Mutations in a nanobody designed against a DUF1840 protein

The starting design was a 122-residue nanobody modelled against a DUF1840 domain-containing protein from Pseudomonadota, possibly one domain of it.

Target: MIITFKSRATADTIMFGDVAKDLLSLMGKAFEPRGIITLEQLPDAIARLREAAERSRAAQRGQPEPDDVDPARAPVPVSLAQRAVPLIEQLERSLRASQPVIWES

Starting nanobody: EVQLQASGGGFVQPGGSLRLSCAASGATASSYDMGWFRQAPGKEREFVSAILGGGGGGHYYADSVKGRFTISRDNSKNTVYLQMNSLRAEDTATYYCAWVPVFGSTSGGPYWGQGTQVTVSS

Numbering is sequential along each chain. All structures and outcomes were computed, and none was confirmed by experiment.

The nanobody lay across the target's strand residues Ile2, Ile14 and Phe16, covering them with framework Phe37 and Trp112, CDR2 Ala50, and CDR3 Val100 and Pro110. On the neighboring helices, CDR1 Asp33 formed a salt bridge with target Arg83, CDR2 Leu52 rested against target Val19 and Arg83, and framework Tyr60 hydrogen-bonded to target Asp22. All mutations were in the nanobody.

Candidate 1. D33L and M34L changed CDR1, where Asp33 paired with target Arg83 and lay against target Phe16, which Met34 only grazed. The candidate ranked far lower than the start. No reliable pose emerged, possibly because leucine cannot balance the arginine's charge.

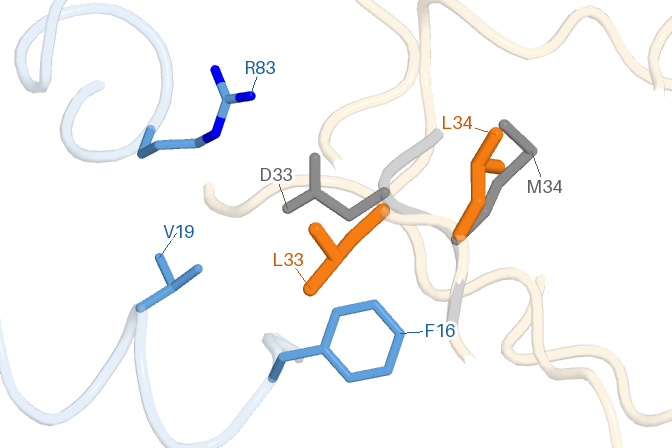
D33L and M34L overlaid near target Phe16 and Arg83, with old side chains gray, new ones orange and target residues blue. Each close-up shows one of several predicted models, with close polar atoms joined by dashes; the description keeps to bonds found in a majority of the models.

Candidate 2. M34G removed the methionine grazing target Phe16, and G54S altered a CDR2 glycine loosely beside target Val78, Gln82 and Arg83. Computed binding went up, making this the best design so far. Ser54 hydrogen-bonded to Gln82 and, through backbone, to Arg83, while Gly53 lost its bond to Arg83. The added hydroxyl plausibly helped, though its effect was not separated from that of M34G.

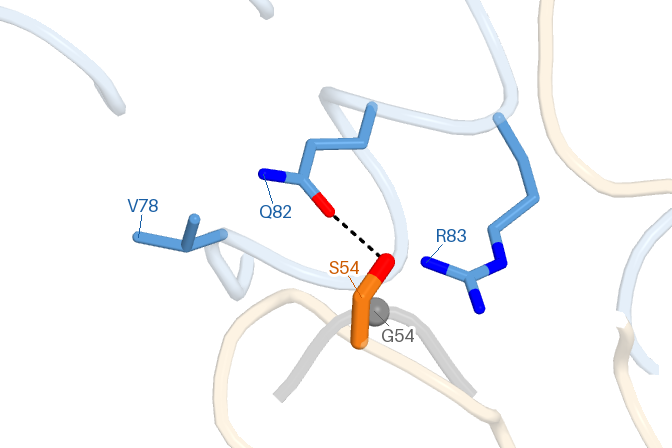
G54S beside target Val78, Gln82 and Arg83.

Candidate 3. D33Y replaced the partner of target Arg83, and F103Q replaced a CDR3 ring resting on target Gln82. The pair was computed to be strongly unfavorable. The complex could not be placed with confidence, and the missing carboxylate was again a suspect.

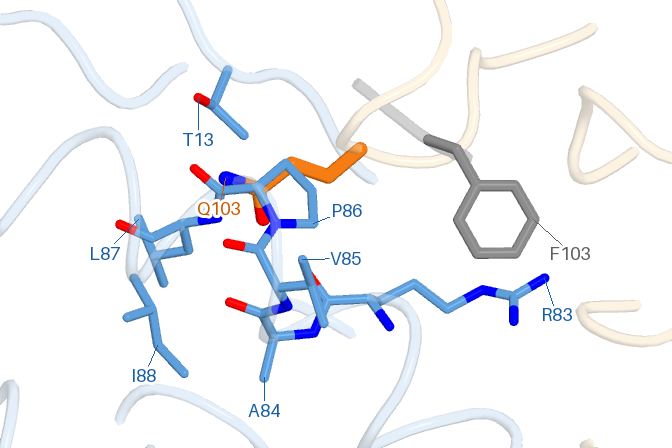
F103Q overlaid near target Arg83, Val85 and Pro86.

Candidate 4. L52H and S54F changed CDR2, where Leu52 lay against target Ser79 and Arg83 and Ser54 bonded to target Gln82 and Arg83. The ranking barely moved, and neither was kept. In a shifted pose, His52 hydrogen-bonded to target Asp18 and Phe54 met target Val78. These gains may have offset the lost bonds of Ser54 and Tyr60.

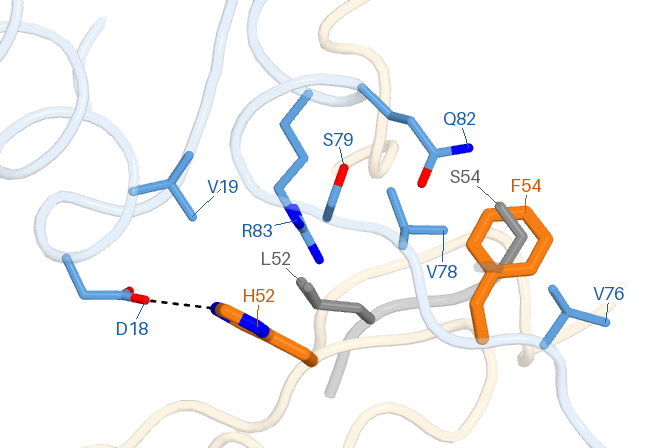
L52H and S54F among target Asp18, Val78 and Arg83.

Candidate 5. G34L added bulk at a glycine just touching target Phe16, and F103R replaced the ring on target Gln82. The modelled interaction got weaker. Leu34 gained nothing, Arg103 only brushed target Val85, and nanobody Phe37 and Pro101 lost contact with target Ile2 and Ile14, respectively. Looser coverage of the strands may explain the decline.

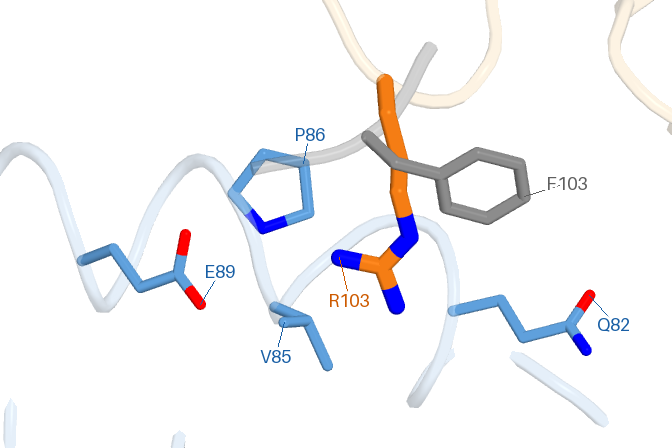
F103R near target Gln82, Val85 and Glu89.

Candidate 6. G35F replaced a CDR1 glycine at the edge of target Phe16, and P101W replaced a CDR3 proline lying on target Ile14. Computed binding fell sharply. No dependable pose was found, perhaps because the rings had too little room against the strands.

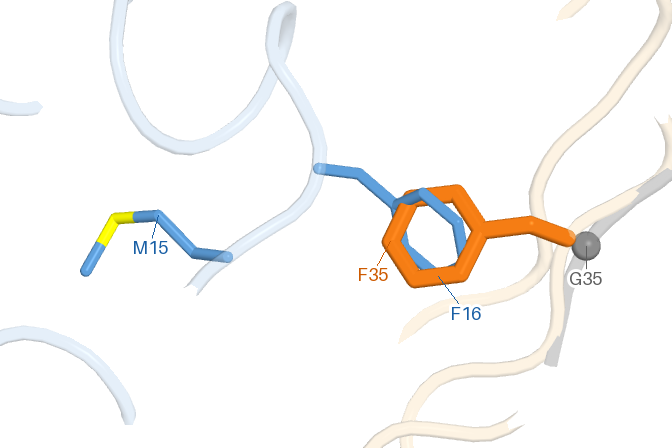
G35F overlaid beside target Met15 and Phe16.

Candidate 7. S54D changed the serine bonded to target Gln82 and Arg83, and G109F changed a CDR3 glycine skimming target Ile14. This candidate ranked much lower. The pose shifted, with Asp54 forming a salt bridge to Arg83 and Phe109 scarcely reaching target Asp12. The new charge pair apparently could not compensate for the rearrangement or the lost Gln82 bond.

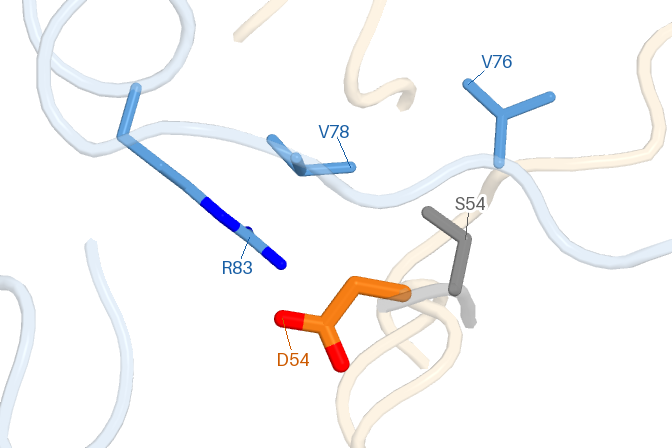
S54D near target Val78 and Arg83, with the earlier nanobody overlaid on the new pose.

Candidate 8. D33Y was combined with P101M, altering the salt bridge to target Arg83 and the proline on target Ile14. The modelled interaction became far weaker. There was no trustworthy pose, as with both earlier replacements of Asp33, although losing proline's rigidity could also have mattered.

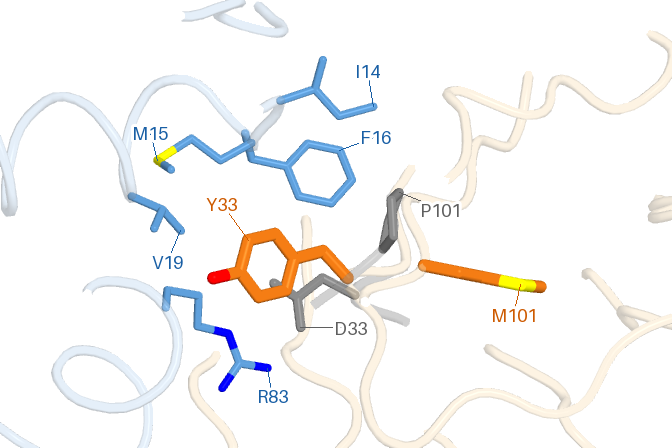
D33Y and P101M overlaid near target Ile14, Phe16 and Arg83.

Candidate 9. G35R and T106L replaced residues in light contact with the target, Gly35 at Phe16 and CDR3 Thr106 at Ala11. The combination was computed to be highly unfavorable. Its placement was uncertain, and arginine, like phenylalanine before it, may have been too large for position 35.

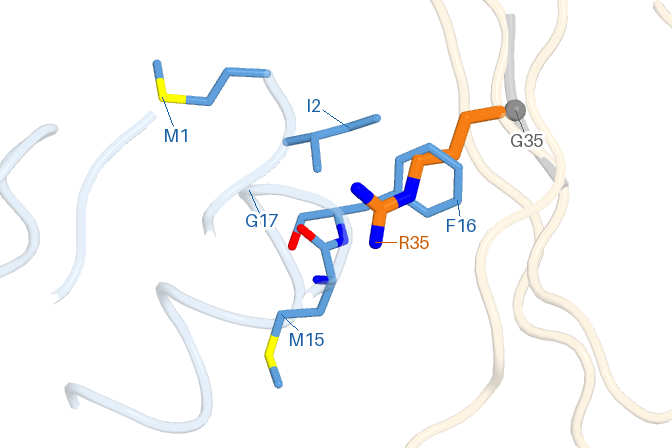
G35R overlaid near target Ile2 and Phe16.

Candidate 10. V100I enlarged the valine covering target Ile14, Met15 and Phe16, and G104A added a methyl to a CDR3 glycine grazing target Pro86. Computed binding was essentially unchanged, and both were dropped. Ile100 also reached target Ile2, but nanobody Pro101 and Phe103 lost their packing, which may have cancelled the gain.

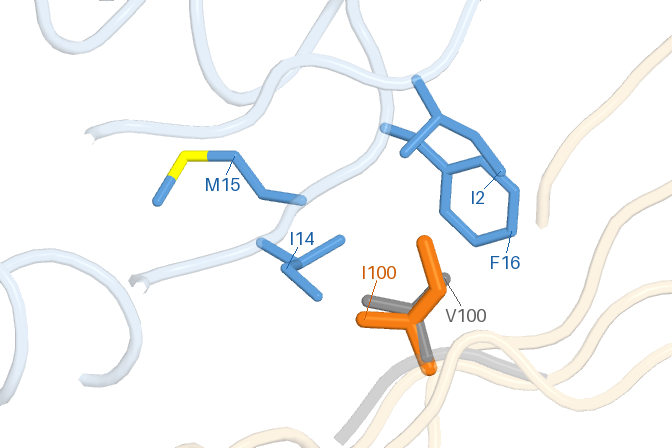
V100I against target Ile2, Ile14, Met15 and Phe16.

Candidate 11. A98M and G108Y enlarged small CDR3 residues, Ala98 near target Ile2 and Phe16 and Gly108 near target Ile14. The candidate ranked lower. Tyr108 found no steady partner. Met98 settled on Ile2 while nanobody Pro110 and Trp112 came off it, suggesting that methionine displaced existing packing.

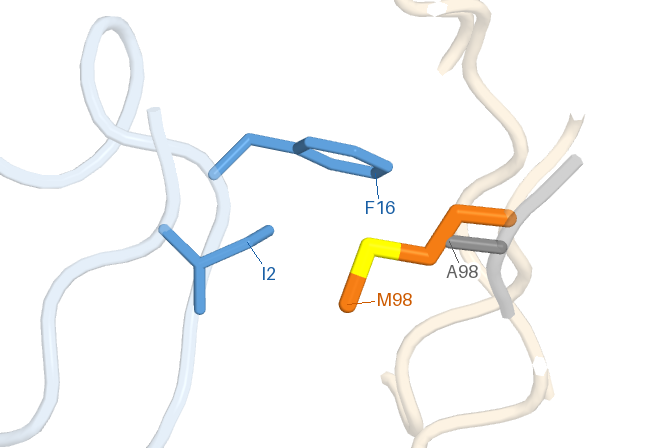
A98M beside target Ile2 and Phe16.

Candidate 12. L52D put an acid in place of the leucine against target Ser79 and Arg83, and G109Y replaced the glycine skimming target Ile14. Computed binding dropped steeply. The pose was unreliable, so the cause remained open, though this was the second aromatic at 109 to accompany a large decline.

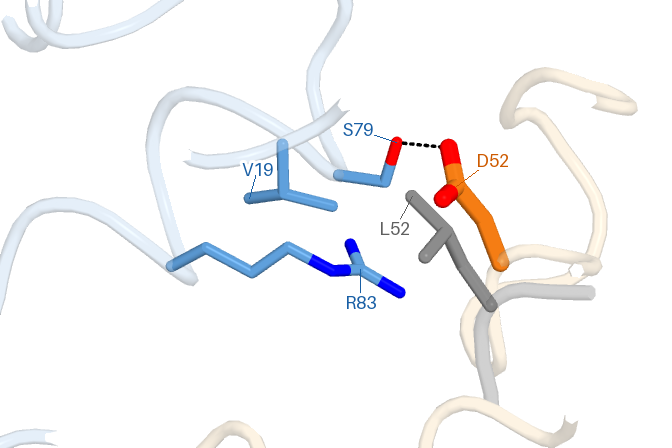
L52D near target Val19, Ser79 and Arg83.

Candidate 13. L52V shortened the residue on target Ser79 and Arg83, and V100L lengthened the one over target Ile14, Met15 and Phe16. The modelled interaction got stronger, and this became the best design so far. Val52 fitted against target Val19 and Arg83, Leu100 extended to target Ile2, and nanobody Asp33 and Ser54 added contacts with the helix. Some CDR3 packing was lost. Since isoleucine at 100 had also reached Ile2 without a net gain, leucine's shape or the CDR2 adjustment may have made the difference.

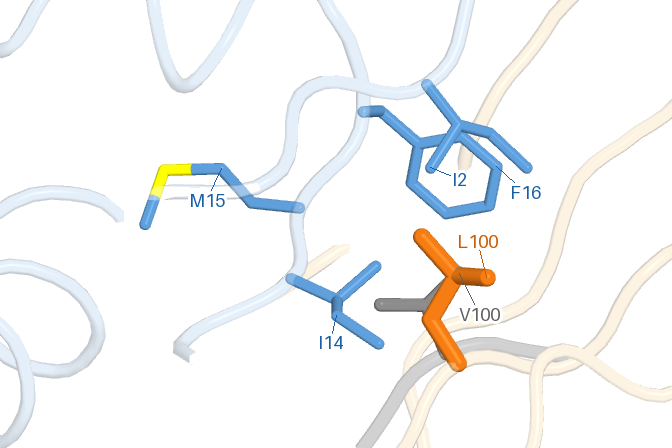
V100L against target Ile2, Ile14, Met15 and Phe16.

Candidate 14. V52Q replaced the valine on target Val19 and Arg83, and G58L replaced a CDR2 glycine brushing target Ser79. The result ranked far lower. Gln52 hydrogen-bonded to Ser79 and Leu58 met target Pro77, but the helix contacts just gained by Asp33 and Ser54 disappeared. The longer side chains may have held CDR2 out of position.

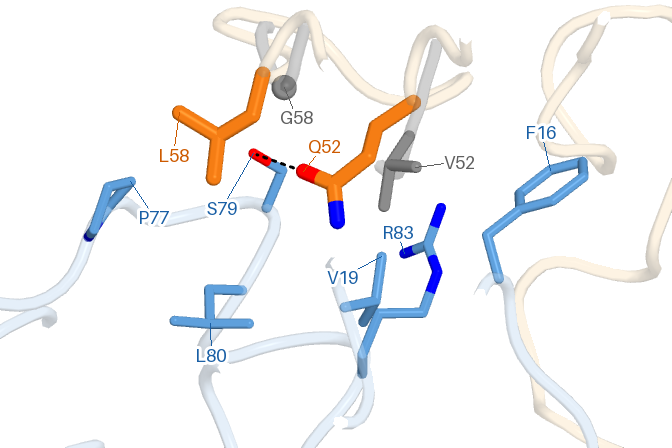
V52Q and G58L near target Pro77, Ser79 and Arg83.

Candidate 15. G58T changed the same glycine by target Ser79, and L100F changed the leucine spanning target Ile2, Ile14, Met15 and Phe16. Together they were computed to be very unfavorable. No convincing pose resulted. A ring may not fit where aliphatic chains did, or position 58 may need glycine.

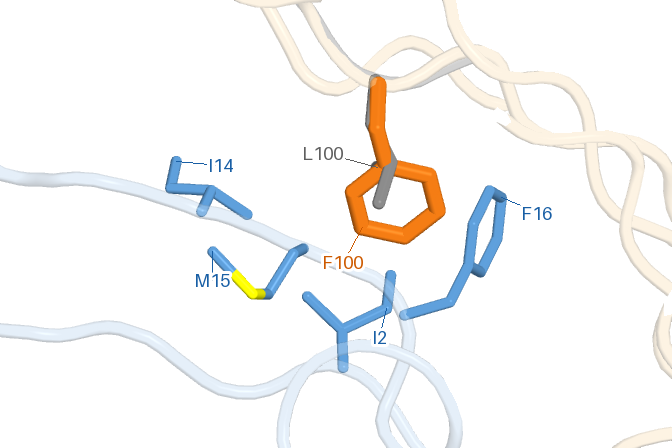
L100F overlaid against target Ile2, Ile14 and Phe16.

Candidate 16. G104Q and G109K replaced CDR3 glycines that lightly touched target Asp12 and Ile14, respectively. Computed binding rose, giving a new best design so far. Gln104 lay against target Ala11 and hydrogen-bonded to its backbone, and nanobody Pro101 returned to Ile14, which Lys109 only grazed. An amide suits exposed loop backbone and offered the likelier explanation, but neither mutation was tested alone.

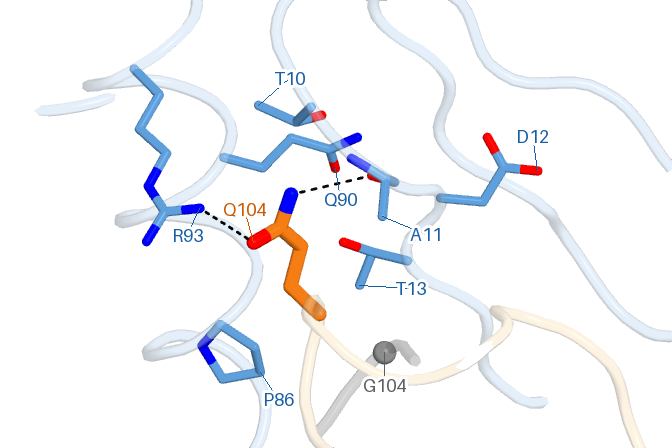
G104Q beside target Thr10, Ala11 and Asp12.

Candidate 17. V52S and P110A trimmed the valine on target Val19 and the proline on target Ile2 and Ile14. The modelled interaction weakened greatly. Both new residues hardly reached the target, and nanobody Phe47, Ser54 and Tyr60 lost contacts too. Removing nonpolar bulk at two places probably loosened the whole fit.

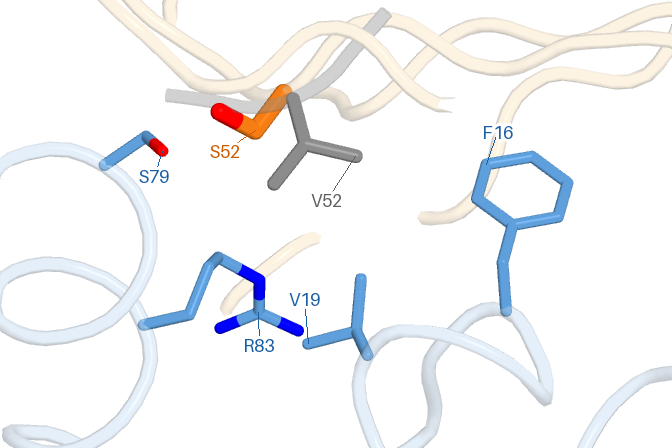
V52S near target Val19, Ser79 and Arg83.

Candidate 18. P101F replaced the proline on target Ile14, and G108L replaced a glycine skirting target Asp12 and Ile14. This candidate ranked much lower. As with the other replacements of Pro101, no confident placement emerged, suggesting that proline helped shape CDR3.

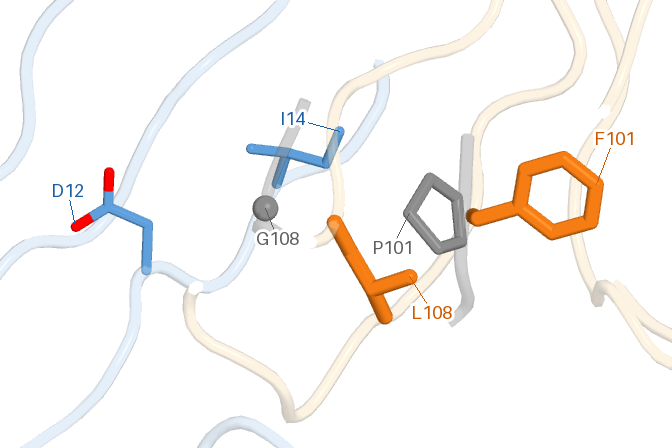
P101F and G108L overlaid near target Asp12 and Ile14.

Candidate 16 was the best overall, carrying M34G, L52V, G54S, V100L, G104Q and G109K. It ranked far higher than the start and had a confidently predicted interface.

Final nanobody: EVQLQASGGGFVQPGGSLRLSCAASGATASSYDGGWFRQAPGKEREFVSAIVGSGGGGHYYADSVKGRFTISRDNSKNTVYLQMNSLRAEDTATYYCAWLPVFQSTSGKPYWGQGTQVTVSS

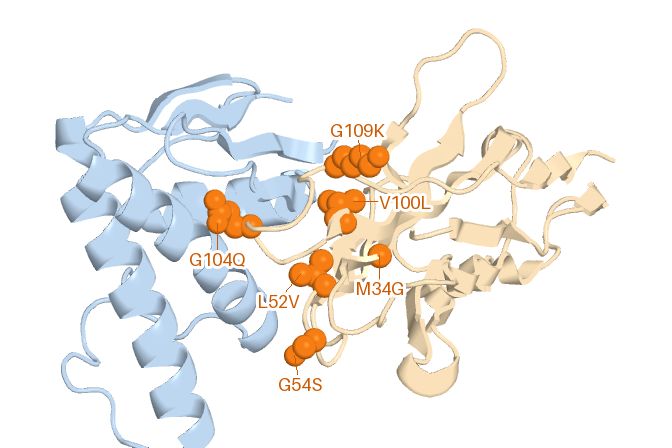
The final complex, with the target pale blue, the nanobody pale orange and the mutated side chains as orange spheres.

The predictions favored close nonpolar coverage of the target's Ile2, Ile14 and Phe16. In the nanobody, this meant a branched aliphatic residue at 100, prolines at 101 and 110, Ala50, and the framework rings of Phe37, Phe47 and Trp112. Target Val19 was matched by a compact hydrophobic residue at 52. Around this patch, the predictions favored Asp33 paired with target Arg83, Ser54 bonded to target Gln82, Tyr60 bonded to target Asp22, and Gln104 reaching the backbone of target Ala11.

They disfavored designs that replaced Asp33 or either proline, enlarged the glycines at 35, 58 or 108, or added aromatic rings at 100 or 109. Extra acids in CDR2 also fared poorly, despite the nearby target Arg83. Because mutations came in pairs, these preferences for individual positions remain inferences.